Engineer: The target is a FAS1 domain-containing protein from Dictyobacter, possibly just one domain of it: MKDINDLLLSRTTHFTFISLHTMLKACGLNVDLENYAGRMTLFAPPDAAFDRLRDKGLDLFDMTKDIDNLRRLLTFHMVPLRLTQADLRALSQQGQAPEDASTVLEVETVSGHALHVTLADHLMVENANVLHTDLIADNGIVHVIDSVLWPPDLTEESFHASAPFHRPHDASI

The starting design is a 71-residue minibinder: SPSSLFELFEEFVKTVQYDEADEEELEEFLEEFEEAIDEHFPDEEKEKYKKFANDLFDTLKKFIRERREEQ

A model of the two together, with the target as the first chain:
Amino acid sequence: MKDINDLLLSRTTHFTFISLHTMLKACGLNVDLENYAGRMTLFAPPDAAFDRLRDKGLDLFDMTKDIDNLRRLLTFHMVPLRLTQADLRALSQQGQAPEDASTVLEVETVSGHALHVTLADHLMVENANVLHTDLIADNGIVHVIDSVLWPPDLTEESFHASAPFHRPHDASI
Amino acid sequence: SPSSLFELFEEFVKTVQYDEADEEELEEFLEEFEEAIDEHFPDEEKEKYKKFANDLFDTLKKFIRERREEQ
């Protein structure tokens, strides 16, 4: 059975996770994933999610230049519990909102910020849709989400402000 | 230009994503990319770009190897 790092690079799904794997390595989090005794859930944005950030002007290089902010971002995707889709649904029903068709669950992330999981017609994590659940690794579980999760103390501008030298837009001859 | 350089590497990453590149092509691309970094970026940023290139290279190499081993 593959660990999370290998699973991200495998053919288990049609998604690819080259950006995420590169960023986890840049922060040393690829090694740290072994430190949770198999109690890890990773909400994994695929390459398409990072491509959309690049299209808005924040590319993979911009993100990897700022290791401190990148680590804050990535640890917001990491929950130090082994949570299947069934576990998330069960926990959300403990939230005691019987009249509401949707329930919001809070789970603590490695970042120290709480992640909000919404159960309605489909599973959402913050503002991201869950695209694929229950990718089982030997050291945890991976759920695929359609966008990058932003903790409350971090924005796209945080990466630009901490790295003022940026790629010039070349308009000269 | 630096903008053209990043577009070029993104095109190469797509060839890896589609299983159209091997490790030899990856090594050749990394050498070209590092030369372009030395040519186009100021010294204070070169090491960050080279670190980025190496982290990406290691990921792409593992990606190629992992998928070759799957059946």

How does it sit?

Analyst: Mostly on its third helix. Binder Phe52 lies against target Leu60, Phe61 and Thr64, and binder Phe63 against target Leu9, Thr16 and Ile18. The first helix reaches target Arg54 and Phe61. All structures and binding effects here are inferred by computation, not observed.

Engineer: Binder Glu10 forms a salt bridge with target Arg54. What happens to binding with E10Q?

Analyst: It probably deteriorates. Gln10 still touches target Arg54, but a neutral amide cannot keep the charge pairing, which may explain the drop.

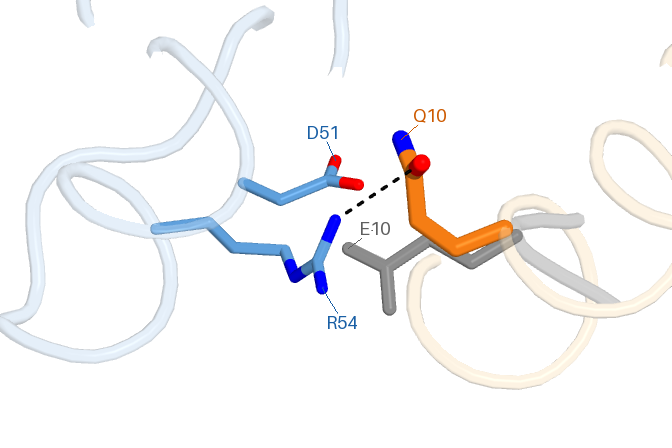
E10Q beside target Asp51 and Arg54, with the old side chain gray, the new one orange and target residues blue. The close-ups each come from a single predicted structure, whose polar contacts are dashed; the description keeps to bonds found in a majority of the models.

Engineer: Binder Arg67 hydrogen-bonds to the backbone of target Ser10 and rests on target Arg11. Would R67Q bind less well than the running best?

Analyst: Yes, far less well, by prediction. Gln67 hydrogen-bonds to target Arg11, but the Ser10 bond goes, as do salt bridges from binder Asp19 and Asp55. Arginine's reach may outweigh the cost of neighboring positive charges.

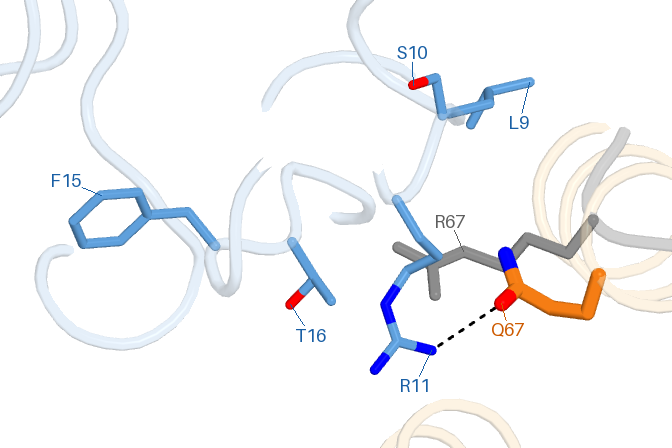
R67Q with target Leu9, Ser10 and Arg11.

Engineer: Binder Glu45 grazes target Lys65, and binder Lys48 leans on it. What is the impact of E45D and K48H together with E10Q, which removes that Arg54 salt bridge?

Analyst: Predicted binding strength increases, making this the running best. In a shifted pose, Gln10 hydrogen-bonds to target Asp51 and Asp45 pairs with target Lys65. His48 hydrogen-bonds to target Thr64 and the backbone of Phe61 and Lys65. Since E10Q alone is unfavorable, the other two plausibly help, but neither is isolated.

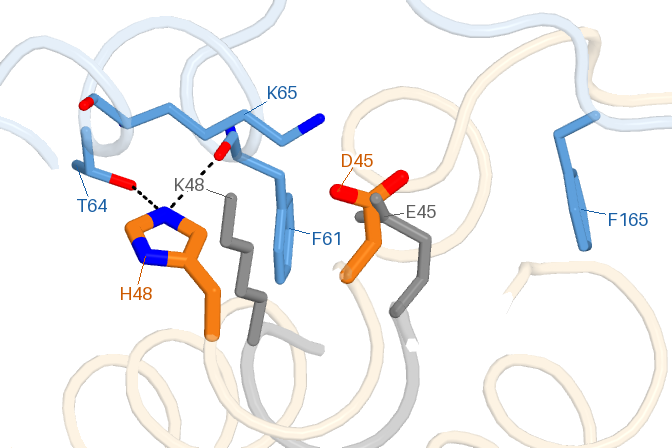
K48H and E45D with target Phe61, Thr64 and Lys65.

Engineer: Binder Gln10 now bonds to target Asp51. Does Q10R help or hurt?

Analyst: It is expected to hurt. Arg10 makes a salt bridge with target Asp51 but sits near the like-charged target Arg54. The pose moves and the binder's N-terminal end loses contacts, which may outweigh the new pair.

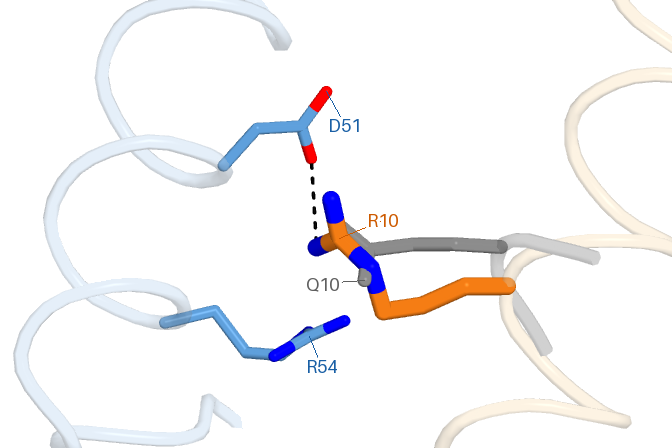
Q10R with target Asp51 and Arg54.

Engineer: Binder Phe33 touches target Phe61, binder Asp55 skims target Thr22, Lys25 and Ala26, and binder Gln71 meets target Arg11. With F33V, D55E and Q71G, does the binder hold on differently?

Analyst: Yes, it is predicted to lose much of its hold. Glu55 pairs with target Lys25, but Val33 and Gly71 make no lasting contact. Lost packing could be responsible, though the substitutions cannot be separated.

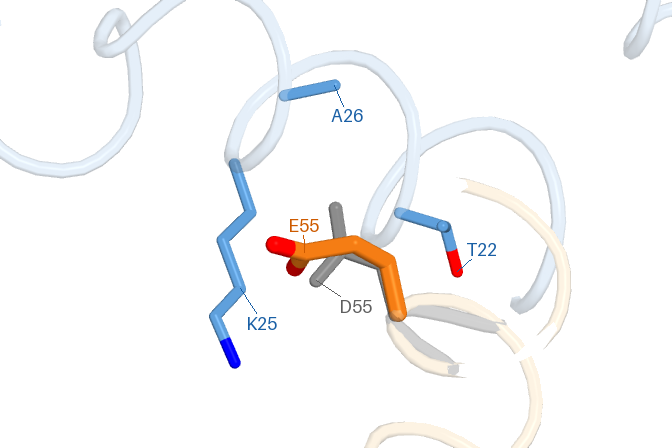
D55E with target Thr22, Lys25 and Ala26.

Engineer: Binder Leu5 contacts target Phe61 and Phe165, while binder Glu7 and Asp19 pair with target Arg54 and Arg11, respectively. What happens with L5Y, E7K and D19T?

Analyst: Binding probably deteriorates sharply. The pose changes, and none of the new residues stays against the target. Stripping acidic partners from the target's arginines is a plausible cause, alongside the lost leucine packing.

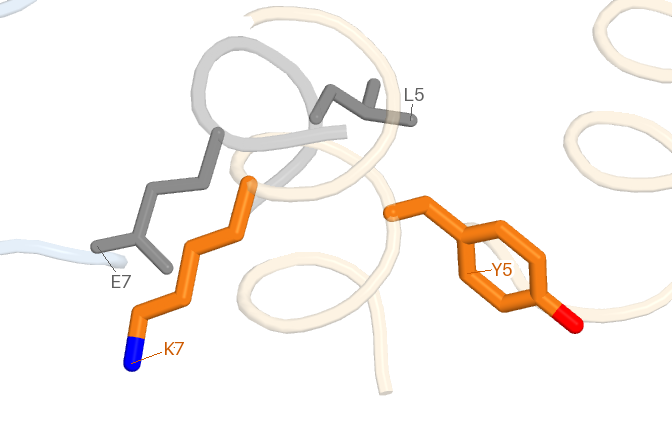
L5Y and E7K, with the old binder laid onto the new pose and no target residue close enough to draw.

Engineer: Binder Lys62 sits near the like-charged target Lys25. Would K62E bind less well than the running best?

Analyst: No, about as well in the model, so Lys62 stays. Glu62 pairs with target Lys25 and hydrogen-bonds to target His21. However, the pose shifts and binder Ser3, Ser4 and Leu5 lose contacts, perhaps cancelling the gain.

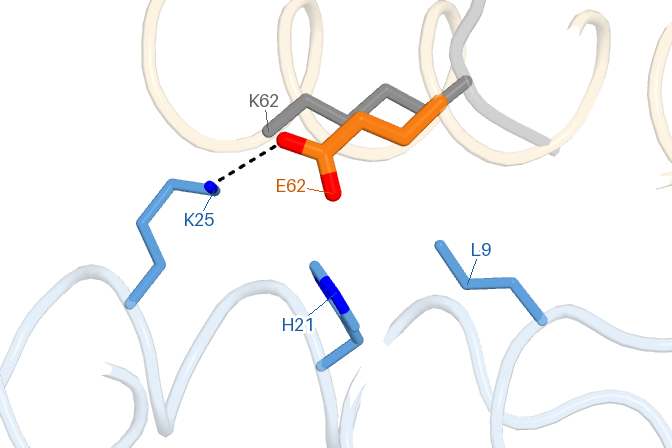
K62E with target Leu9, His21 and Lys25.

Engineer: In the running best, binder Arg67 lies on target Arg11 and bonds to it through its own backbone. What is the impact of R67Q here?

Analyst: Computed binding strength decreases. Gln67 hydrogen-bonds to target Arg11 and the backbone of target Leu9, with little change elsewhere. These contacts don't explain the loss.

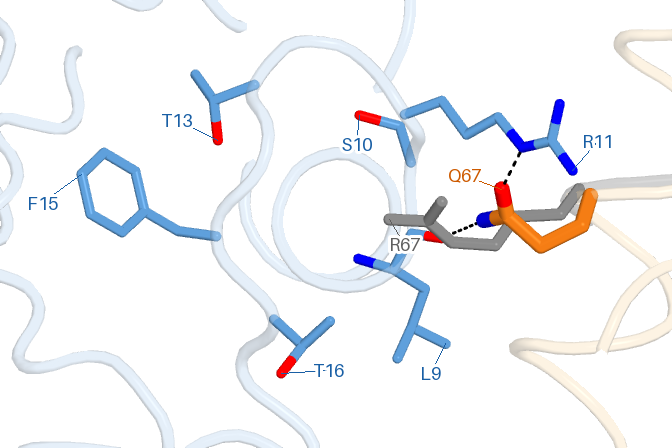
R67Q with target Leu9, Ser10, Arg11 and Thr13.

Engineer: Binder Phe6 rests on target Leu60 and Phe61, and its backbone bonds to target Asp59. Binder Arg67 and Gln71 both touch target Arg11. Do F6L, R67K and Q71Y together help or hurt?

Analyst: They are predicted to hurt badly. The pose shifts, leaving Leu6 touching only target Asp59, Lys67 just brushing target Arg11, and Tyr71 without a partner. Loosening both ends of the interface may be the problem.

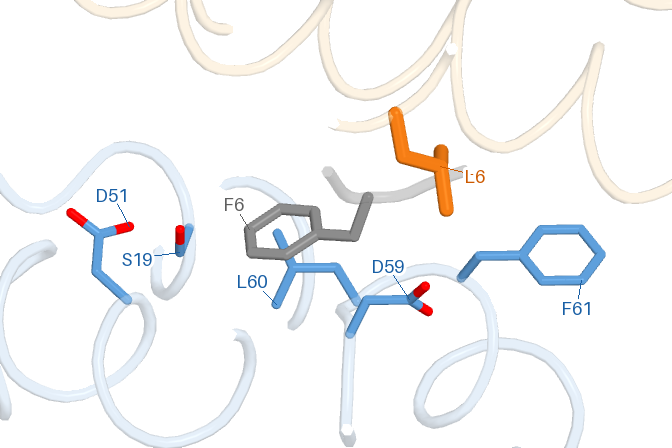
F6L with target Asp59, Leu60 and Phe61.

Engineer: Binder Phe6 has those same contacts, and binder Glu11 has no stable ones. Binder Glu70 pairs with target Lys2 and touches Ser10 and Arg11. Do F6Y, E11F and E70V change the hold?

Analyst: Yes, the modelled hold weakens. Tyr6 meets target Arg54 and Asp59 instead of the hydrophobic pair, while Phe11 and Val70 make no steady contact. Either the added hydroxyl or the missing acid at 70 could matter.

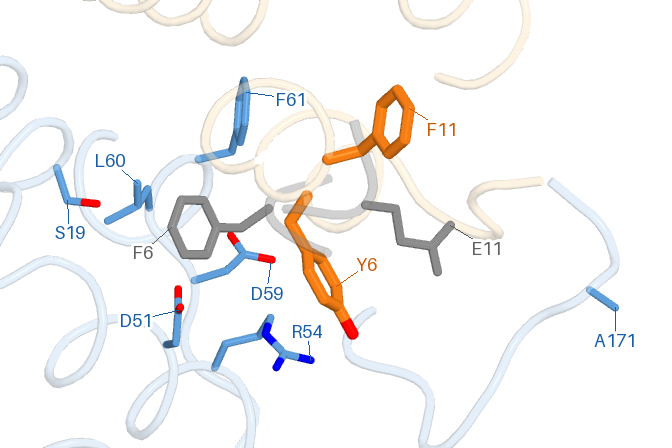
F6Y and E11F with target Arg54, Asp59, Leu60 and Phe61.

Engineer: Binder Phe29, in the second helix, has no consistent target contact. What happens with F29I?

Analyst: Binding probably improves, and this becomes the running best. Ile29 has no steady contact either. Elsewhere, binder Phe6 gains target Arg54 and binder Thr59 bonds to target His21, while some other contacts go. The effect looks indirect, perhaps through packing between the binder's helices.

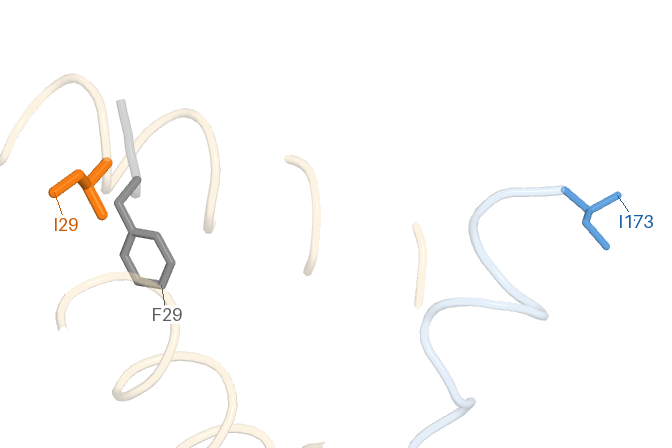
F29I with target Ile173.

Engineer: Binder Phe9 grazes target Phe61. Binder Tyr49 packs there too and hydrogen-bonds to target Asp62 and Lys65, and binder Arg67 still rests on target Arg11. Would F9L, Y49A and R67Q bind less well than the running best?

Analyst: Yes, less well, according to the prediction. In an altered pose, Leu9 loses touch, Ala49 keeps only target Phe61, and Gln67 bonds to target Leu9 and Arg11. Losing tyrosine's hydrogen bonds may contribute, but R67Q is already unfavorable alone.

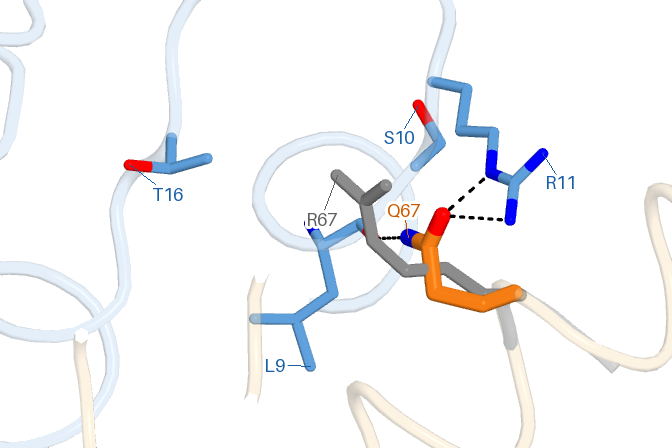
R67Q with target Leu9, Ser10, Arg11 and Thr16.

Engineer: Binder Phe6 now touches target Arg54, Asp59, Leu60 and Phe61, and binder Val13 has no regular partner. Binder Glu66 pairs with target Lys2 and touches Asp6 and Leu9. What is the impact of F6M, V13T and E66M?

Analyst: Predicted binding strength is essentially unaffected, so they are not kept. Met6 preserves phenylalanine's contacts, and Thr13 has none. Met66 packs along target Lys2, Asp6, Leu9 and Ser10. That packing, plus relief from the negative Asp6, may offset the lost salt bridge.

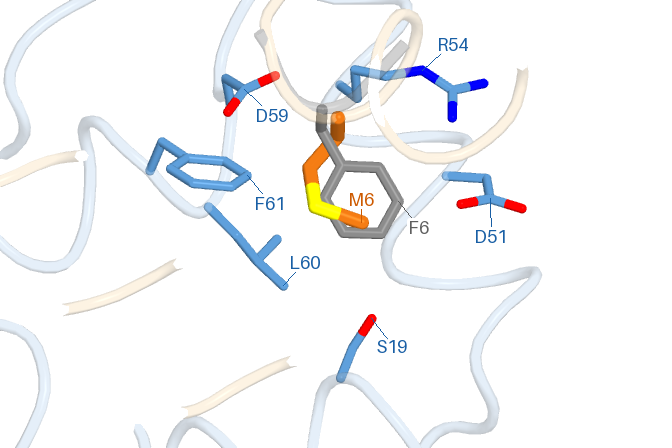
F6M with target Arg54, Asp59, Leu60 and Phe61.

Engineer: Binder Phe63 sits against target Leu9, Thr16 and Ile18. Does F63Y help or hurt?

Analyst: It is expected to hurt greatly. Tyr63 has the same neighbors, but the pose shifts and binder Ser4 and Phe6 lose their bonds to target Asp59. This largely nonpolar patch may accommodate a hydroxyl poorly.

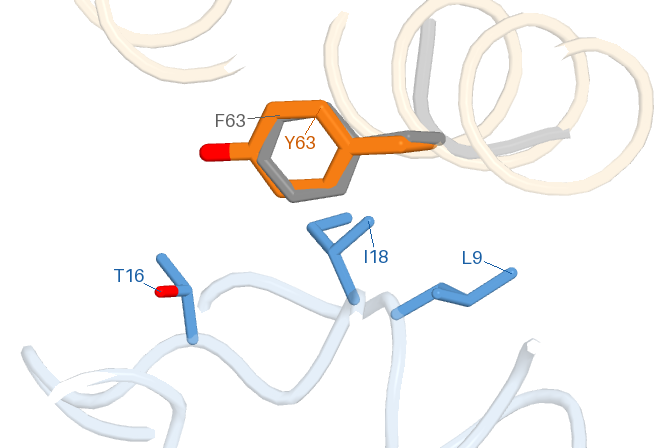
F63Y with target Leu9, Thr16 and Ile18.

Engineer: Binder Ile64 makes no steady contact with the target. Does I64V change the hold?

Analyst: Yes, the predicted hold is far weaker. Val64 also stays off the target, yet binder Phe52 loses target Ala26 and binder Ala53 loses target Phe61. The smaller side chain may support the third helix less well, though the contacts don't establish that.

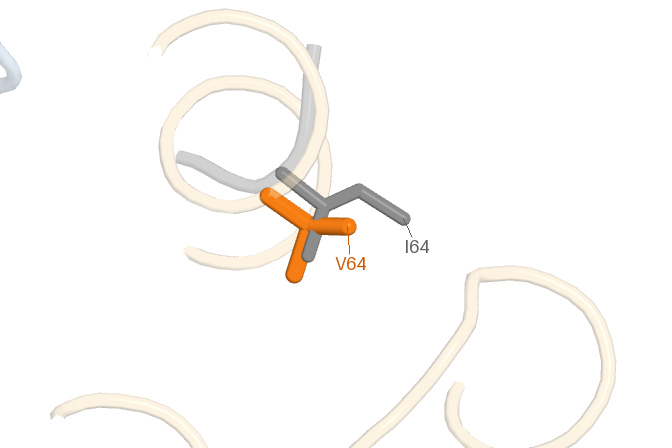
I64V, with no target residue close enough to draw.

Engineer: Which design is best overall?

Analyst: The one carrying E10Q, F29I, E45D and K48H, which is predicted to bind better than the start, with a confidently modelled interface: SPSSLFELFQEFVKTVQYDEADEEELEEILEEFEEAIDEHFPDEDKEHYKKFANDLFDTLKKFIRERREEQ

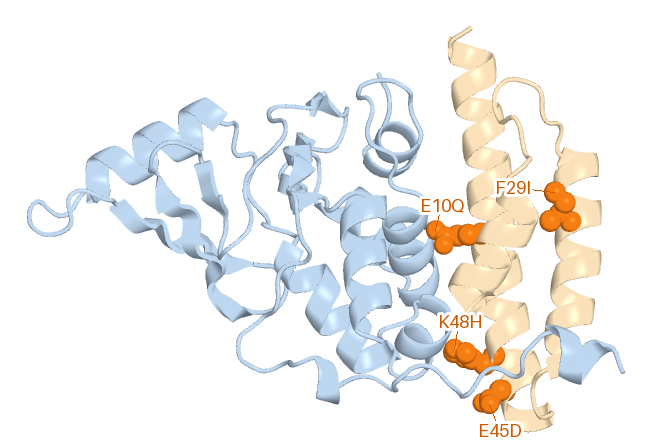
The final complex, with the target pale blue, the binder pale orange and side chains that differ from the start as orange spheres.

Engineer: What does this target want from a binder?

Analyst: The predictions favor hydrophobic side chains on two patches: binder Phe6 and Phe52 against target Leu60 and Phe61, and binder Phe63 against target Leu9 and Ile18. Methionine appears tolerable at binder position 6, whereas leucine and tyrosine lose that packing in their combined variants.

Around those patches, they favor keeping binder Asp45, His48 and Tyr49 near target Lys65, and acids at binder positions 7, 19 and 70 facing the target's basic residues, though none is tested alone. Binder Arg67 is preferred to glutamine despite the nearby positive charge.

They disfavor arginine at binder position 10 and tyrosine at 63, and a new salt bridge is no guarantee of gain. Positions off the interface count too, with isoleucine favored at both 29 and 64 in the binder.